Substitutions in an antibody Fv against a DUF1830 protein

The target was a bacterial DUF1830 domain-containing protein: MLKFNLETSFVVCINNQEYQASLEVRKIYQIIPDSRAAEHQFIRVIDESGEDYLYPVAYFVPIELPKAVEVIFA

The starting Fv, with each chain numbered sequentially, was: VH: EVQLQQSGPVLVKPGASVKISCKASGYTFTRFDMHWVRQSNGKSLEWIGRIWTVIEETSYKHNFKDKASLTVDKSSSTAYMELHSLTSEDSAVYYCAREKFEYWGQGTTLTVSS VL: QAVVTQESALTTSPGETVTLTCRSSTGTAAALLNVNWVQEKPDHLFTGLIAGRTYRYPGVPARFSGSLIGDKAALTITGAQTEDEAIYFCALFYNKVDVFGGGTKLTVL

A model of the two together, with the target as the first chain:
Amino acid sequence: MLKFNLETSFVVCINNQEYQASLEVRKIYQIIPDSRAAEHQFIRVIDESGEDYLYPVAYFVPIELPKAVEVIFA
Amino acid sequence: EVQLQQSGPVLVKPGASVKISCKASGYTFTRFDMHWVRQSNGKSLEWIGRIWTVIEETSYKHNFKDKASLTVDKSSSTAYMELHSLTSEDSAVYYCAREKFEYWGQGTTLTVSS
Amino acid sequence: QAVVTQESALTTSPGETVTLTCRSSTGTAAALLNVNWVQEKPDHLFTGLIAGRTYRYPGVPARFSGSLIGDKAALTITGAQTEDEAIYFCALFYNKVDVFGGGTKLTVL
């Protein structure tokens, strides 16, 4: 979607222990900023269900995507 | 082994409030949301709401917004649901269920008798 | 207002393939991306079977599978067994709420 907020970020999942229903390792996910979750070392991720959930930040690595790829996540 | 152990059955009069507990074990409590669901007369299930355990943020089905209050105690890995202003229509079995409904508590029978 | 519809009852025999369905009254493919299947056995024993339409939880027998068939989510039991006699619920996550279907009572004779 061409309407991405510049503060919108993407992450790569590097660990899915206990979350195999929700996350796939090596898959890219969009996050939603959440300062309350960040205080607890969690991030809000739009997972395989298409809805947002909270996951440990350590399970992800930030990534910057080319715009052509970003629009697919809309 | 994941377990959700709920408090025992409750019998109360109309107008009362009750608090049902759900103690989690076998996993890290703050890593999953907790949902609450009720089953009336052994029939359909009604989703009541959920609590994001790590940040204690809640979401409720519209008709339960003023009926239920969800809280957690992270130090004891326990989720709570308080039900307010009970009527006989609230008599049901109440369940806690972990995020995406993999694991469920054993249920807490609530009877509201006049 | 979303209503989730399931067959009220189905009967099958051991060894047969049976398919249970789950449909939203608002019926969009997007609503079917987030379907969870739950089994209720006697004495209020609830267990999750399938999450996210197709992911089978560890310990769930391989005869259970989730899929989409047209505008419905489906739970298929390939080679039903007598122990599969139970009530099966689907839950759809829609507009920040979960909505349960009425449940399908499966009888295995």
């Amino acid at each position: 979607m061409l309407k991405f907020n510049l503060e919108t970020s993407f992450v790569v999942c590097i660990n899915n222990q206990e979350y195999q229903a929700s996350l796939e390792v090596r898959k890219i996910y969009q996050i939603i900023p959440d300062s309350r979750a960040a205080e607890h070392q969690f991030i809000r991720v739009i997972d395989e269900s298409g809805e947002d959930y909270l996951y440990p930040v350590a399970y992800f690595v930030p990534i910057e995507l080319p715009k052509a790829v970003e629009v697919i996540f809309a | 082994e994941v377990q959700l152990q709920q408090s025992g059955p409750v019998l109360v009069k109309p107008g009362a409030s009750v608090k049902i507990s759900c103690k989690a074990s076998g996993y890290t409590f703050t890593r999953f949301d907790m949902h609450w669901v009720r089953q009336s007369n052994g029939k359909s299930l009604e989703w009541i709401g959920r609590i994001w355990t790590v940040i204690e943020e809640t979401s409720y089905k519209h008709n339960f917004k003023d009926k239920a209050s969800l809280t957690v105690d992270k130090s004891s890995s326990t989720a709570y649901m308080e039900l307010h202003s009970l009527t006989s229509e609230d008599s049901a079995v109440y369940y806690c269920a972990r995020e995406k409904f993999e694991y469920w508590g054993q249920g807490t029978t609530l009877t509201v008798s006049s | 207002q979303a209503v989730v519809t399931q067959e009220s009852a189905l009967t099958t025999s051991p060894g047969e393939t049976v398919t249970l369905t789950c449909r939203s009254s608002t019926g969009t493919a997007a609503a079917l991306l987030n379907v969870n299947w739950v089994q209720e056995k006697p004495d209020h024993l609830f267990t999750g079977l399938i999450a996210g339409r197709t992911y089978r939880y560890p310990g769930v027998p391989a005869r259970f599978s989730g899929s989409l068939i047209g505008d419905k989510a489906a739970l298929t039991i390939t080679g039903a067994q007598t122990e599969d006699e139970a009530i099966y619920f689907c839950a759809l996550f829609y507009n920040k709420v979960d909505v349960f279907g009425g449940g399908t009572k499966l009888t295995v004779l």

All structures and binding changes described here were predicted by computation rather than observed in experiments.

The first variant carried VH E57H, replacing a glutamate that formed a salt bridge with target R44. The substitution was predicted to be tolerated but brought no gain, so the parent was kept. Histidine lost the bridge and only grazed target R36, suggesting that this charge pair contributed little.

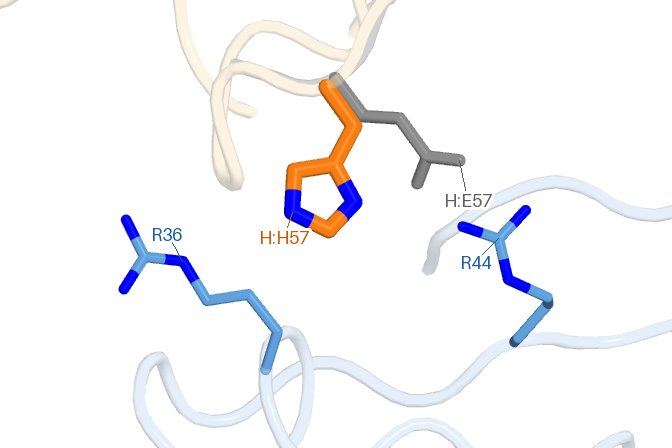
VH E57H near target R36 and R44, with the old side chain in gray, the new one in orange and target residues in blue. Only one of the repeated predictions is pictured each time, with dashes for its possible hydrogen bonds; a bond that most other predictions lack is treated as absent in the text.

VH V54N changed a valine that lay against target H40, F42 and L54. This variant was expected to be a weaker binder than the parent. Asparagine still met F42 and L54 but no longer H40, and its polar amide probably suited this largely hydrophobic patch poorly.

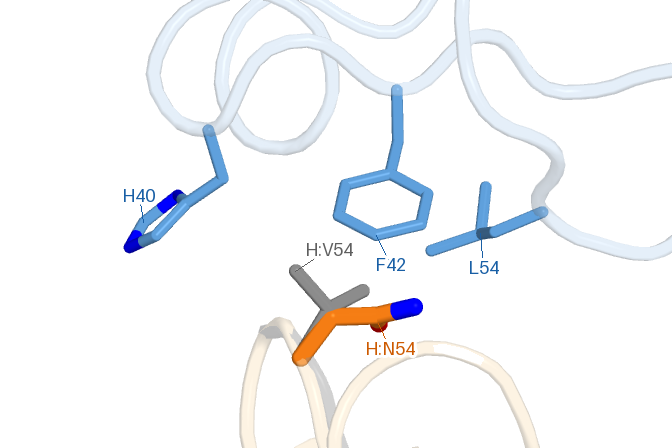
VH V54N beside target H40, F42 and L54.

In VH F32M, the original ring rested on target E18 and Y19. Predicted binding was essentially unchanged, and the parent stayed. Methionine kept both contacts, so a flexible hydrophobic chain could apparently stand in for the ring. Elsewhere, VH K100 traded its bonds to target S22 and D47 for a hydrogen bond to target Y53.

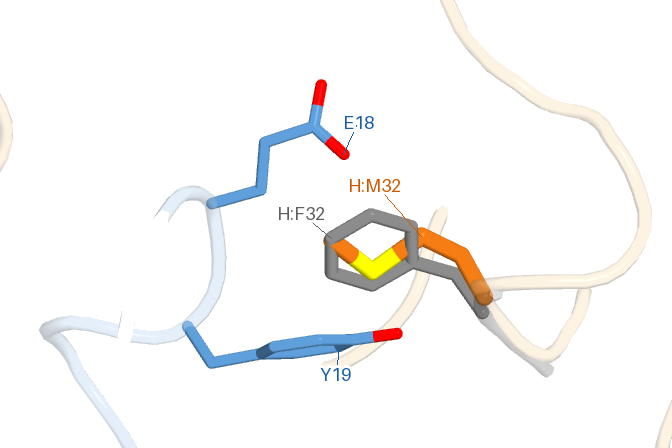
VH F32M with target E18 and Y19.

VH R50E reversed the charge of a residue that only brushed target Y53. The predicted effect was strongly negative. The complex could not be modelled with confidence, and so slight a contact did not explain the loss. Arginine may have supported the binding loops or complemented the target's acidic surface.

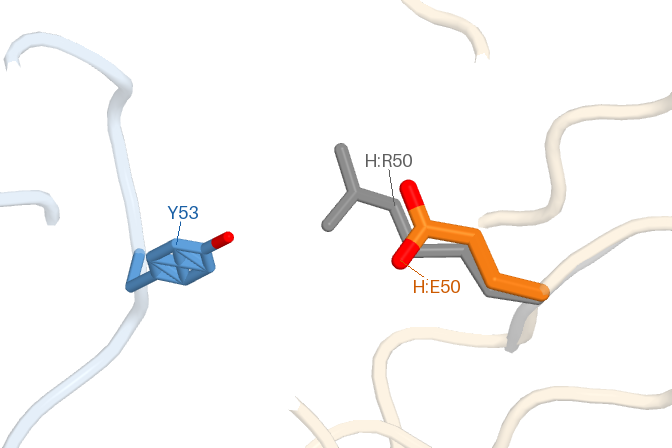
VH R50E laid onto the parent's pose, near target Y53.

VH I55E replaced an isoleucine that nestled against target R36, A37 and L54 and shared a backbone hydrogen bond with R36. It was predicted to weaken binding greatly. Glutamate gained a salt bridge to target R44, but lost A37 and approached the negative charge of target D34. Repulsion and poorer hydrophobic packing probably outweighed the new bridge.

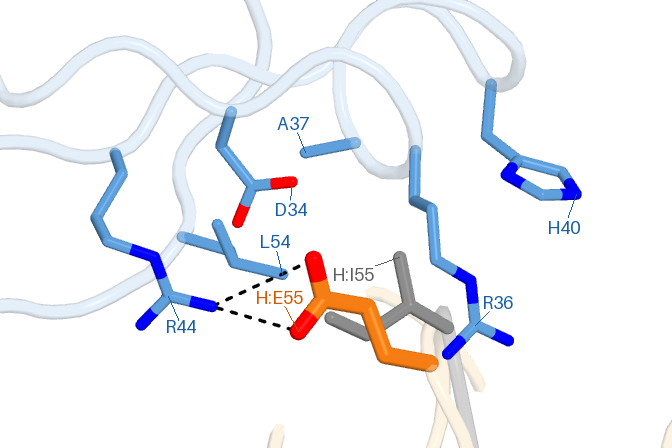
VH I55E among target D34, R36, A37, R44 and L54.

The next variant combined VH R31Y and VH E57W. VH R31 had a salt bridge to target E18, a backbone hydrogen bond to Y19, a hydrogen bond to Y59 and packing against Y19 and P56, while VH E57 paired with target R44. Together the substitutions were expected to hurt. Tyrosine reached target F42 but gave up the E18 bridge and Y59 bond, and tryptophan left R44 to lean on target R36. The lost polar bonds may have mattered, though neither substitution could be blamed alone.

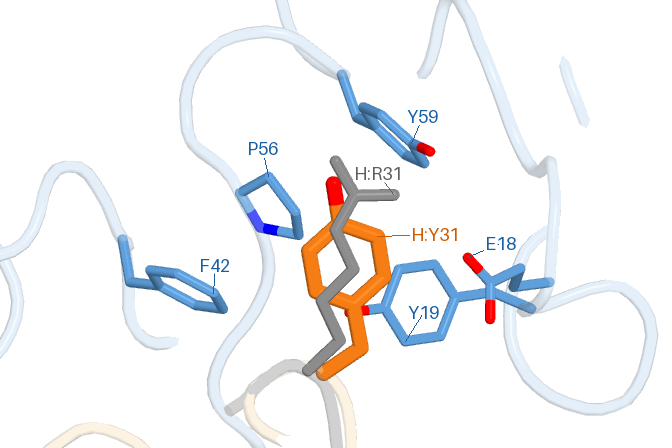
VH R31Y with target E18, Y19, F42, P56 and Y59.

VH R50I put a hydrophobic side chain in place of the arginine at the edge of target Y53. This was predicted to be severely damaging, and no reliable binding arrangement emerged. Since acidic and neutral replacements both fared badly, the likely cause was the loss of arginine itself.

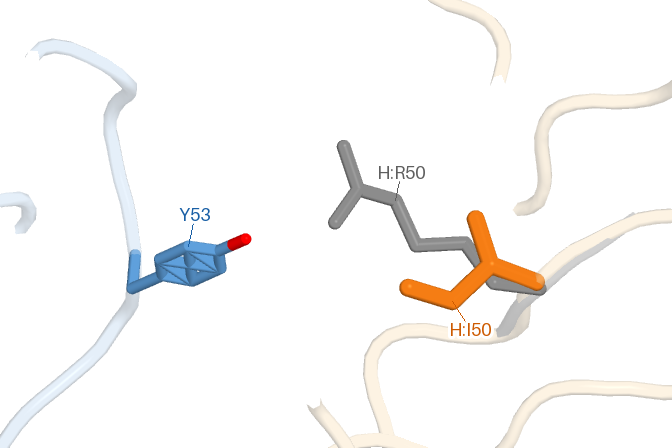
VH R50I laid onto the parent's pose, near target Y53.

VH D33A trimmed an aspartate in marginal contact with target Y53. The predicted effect was positive, and this variant became the parent. Alanine made no lasting contact, but VH W52 now settled against Y53. Meanwhile VH V54 lost target L54, and VH K100 lost its bonds to target S22 and D47. Removing a carboxylate with no charged partner on the target may have eased packing around Y53.

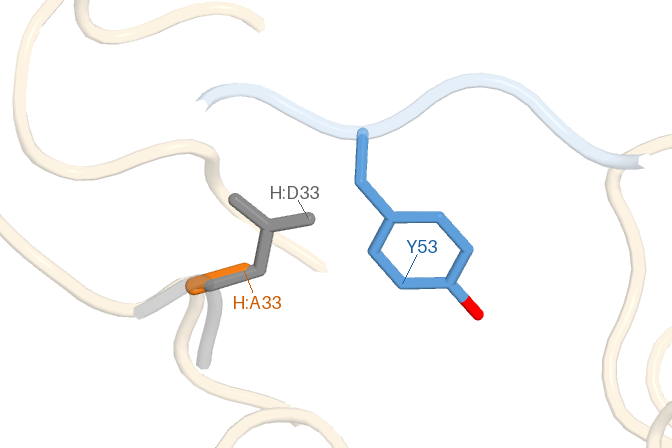
VH D33A beside target Y53.

VH I55L and VH E99L were then made together. The isoleucine touched target R36, A37 and L54, and the glutamate lay against target Y53. The pair was predicted to weaken binding and was dropped. VH L55 added target H40 but lost the backbone bond to R36, while VH L99 kept Y53. VH R31 also lost its bridge to target E18, and VH K100 its packing with Y53. The new shapes may have shifted the loops, but their effects could not be separated.

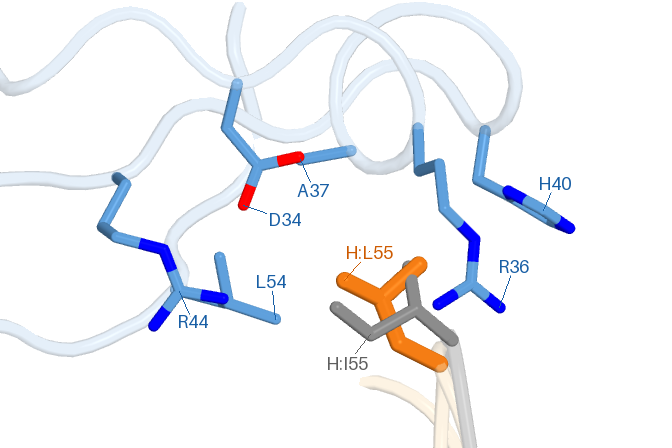
VH I55L with target R36, A37, H40 and L54.

Another variant paired VH T30L, at a residue just reaching target F42, with VL K96F, at a lysine bridged to target D52. It was expected to be a weaker binder. Leucine made no better contact with F42, although VH R31 now met that ring, and phenylalanine merely skimmed D52. The missing salt bridge was a plausible cause, untested on its own.

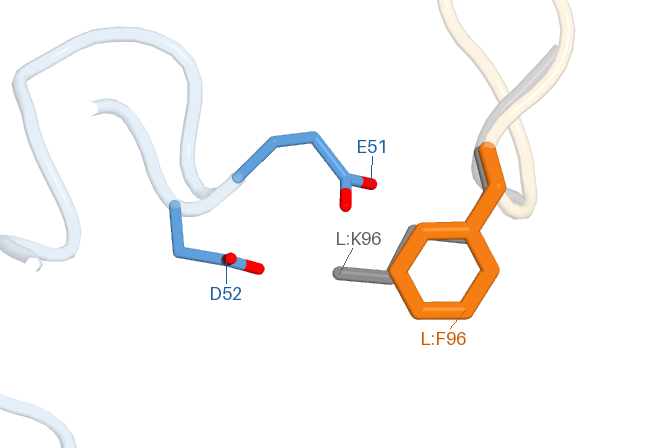
VL K96F near target E51 and D52.

VH V54T altered the valine that, in this parent, touched target H40 and F42. The predicted effect was negative. Threonine, almost identical in shape, kept both contacts. As with asparagine, the cost probably came from placing a polar group against a hydrophobic surface.

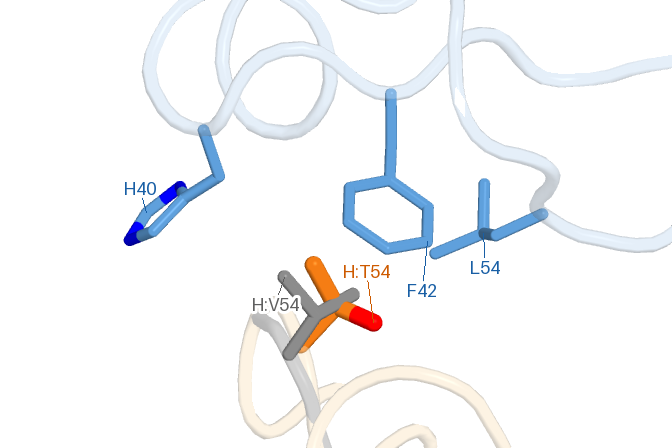
VH V54T beside target H40, F42 and L54.

VL L33Y enlarged a leucine that lightly touched target S49. It was predicted to be advantageous and was carried forward. Tyrosine rested against target E48, and its neighbours engaged too: VL A30 met target S49, VL N34 hydrogen-bonded to target D47, and VL R53 bridged to E48. A closer fit to this acidic stretch probably outweighed the lost contact between VH I55 and target A37.

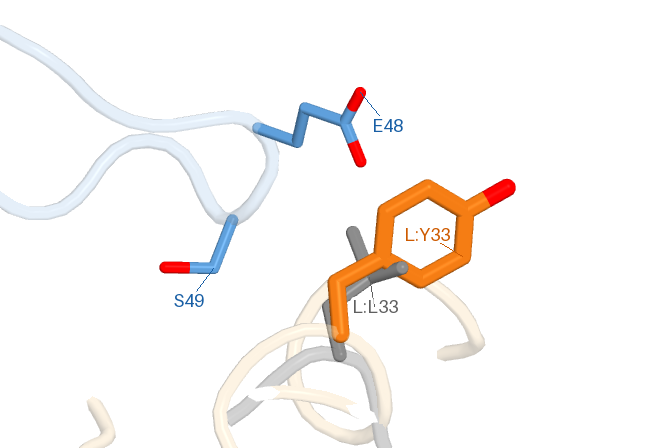
VL L33Y with target E48 and S49.

VH W52F was combined with VH K100R. The tryptophan covered target Y53 and L54, while the lysine lay along Y53 and hydrogen-bonded to it. This variant was expected to be a stronger binder and became the parent. Phenylalanine kept both contacts, and arginine stayed against Y53 while forming a salt bridge to target D47 and a hydrogen bond to target Y55. VH R31, V54 and I55 gained packing, whereas the recent contacts of VL A30, Y33 and N34 receded. Arginine's broader bonding reach, the smaller ring or both may have improved the fit.

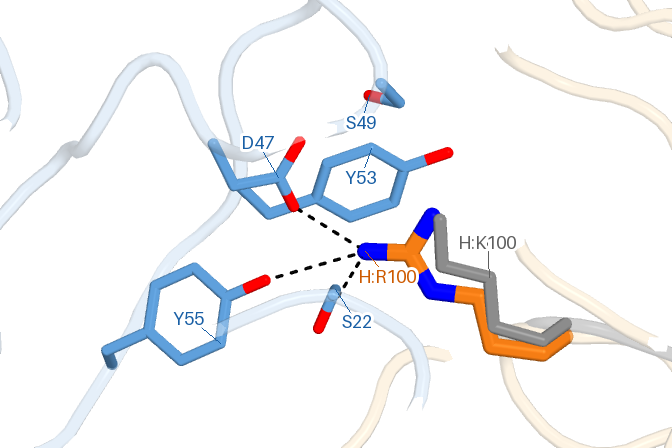
VH K100R among target D47, Y53 and Y55.

VL Y33F removed the hydroxyl from a tyrosine that now only grazed target E48 and S49. The predicted effect was neutral, and tyrosine was retained. Phenylalanine had no persistent target contact, suggesting that the hydroxyl mattered little in this parent.

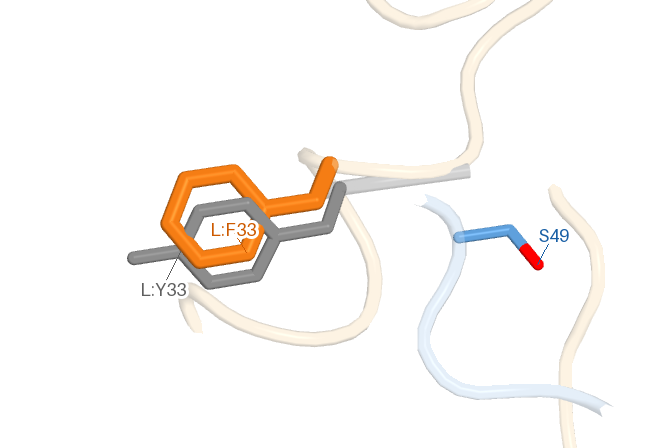
VL Y33F near target S49.

VH R31F came with the framework substitution VL A51W. The arginine engaged target E18, Y19, F42, P56 and Y59, while the alanine scarcely reached target A21. The combination was predicted to be tolerated, without benefit, and was not adopted. Phenylalanine lost the bonds to E18 and Y59, but tryptophan spread over target A21, S22 and S49, and VL N34 bonded to the S49 backbone. Gains on VL may have offset losses on VH.

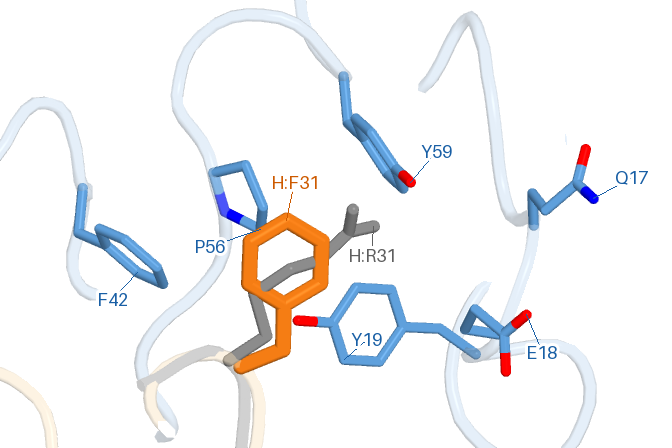
VH R31F with target E18, Y19, F42, P56 and Y59.

VH R31Q and VH E99I replaced that same arginine and the glutamate lying against target Y53. They were expected to hurt, and the parent stayed. Glutamine held target Y19 and P56 but lost E18, F42 and Y59, while isoleucine touched target Y19 and Y53. VH R98 picked up a bridge to E18, but VH R100 lost its bond to target Y55. The new contacts apparently failed to repay the losses, and either substitution could have been responsible.

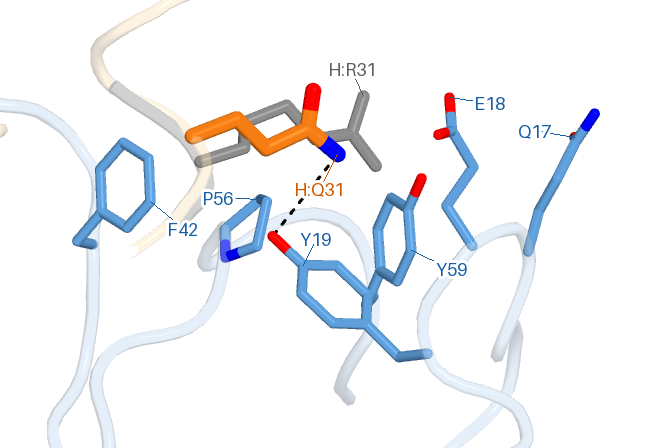
VH R31Q with target E18, Y19, F42, P56 and Y59.

The best design carried VH D33A, VH W52F, VH K100R and VL L33Y. Its interface was modelled with confidence, and it was predicted to bind far better than the starting Fv: VH: EVQLQQSGPVLVKPGASVKISCKASGYTFTRFAMHWVRQSNGKSLEWIGRIFTVIEETSYKHNFKDKASLTVDKSSSTAYMELHSLTSEDSAVYYCARERFEYWGQGTTLTVSS VL: QAVVTQESALTTSPGETVTLTCRSSTGTAAALYNVNWVQEKPDHLFTGLIAGRTYRYPGVPARFSGSLIGDKAALTITGAQTEDEAIYFCALFYNKVDVFGGGTKLTVL

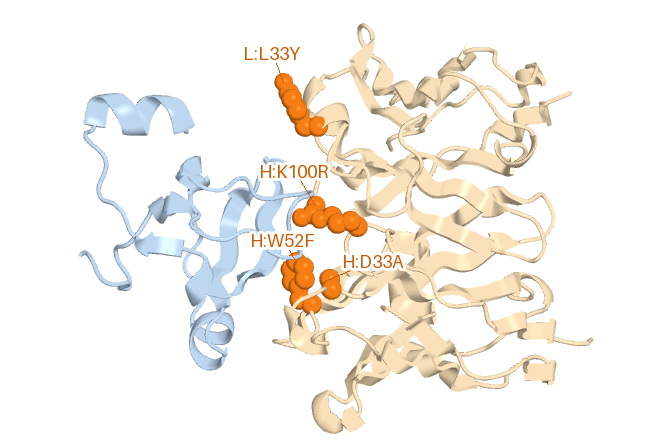
The final complex, with the target in pale blue, the binder in pale orange and the substituted side chains as orange spheres.

Overall, the predictions favored a hydrophobic centre, with VH F52 on target Y53 and L54, VH V54 on target H40, F42 and L54, and VH I55 on target R36, A37 and L54. Around it they favored positive side chains facing the target's acids: VH R31 at E18, VH R100 at D47 and VL K96 at D52, although each of these positions was changed only alongside another. They also preferred a small neutral residue at VH 33, an aromatic ring at VL 33 and arginine at VH 50, despite little direct contact from any of them. VH 32 accepted methionine, and VH 57 accepted histidine. The changes to avoid, by these predictions, were polar side chains at VH 54, a negative charge at VH 55 near target D34, and the removal of VH R50.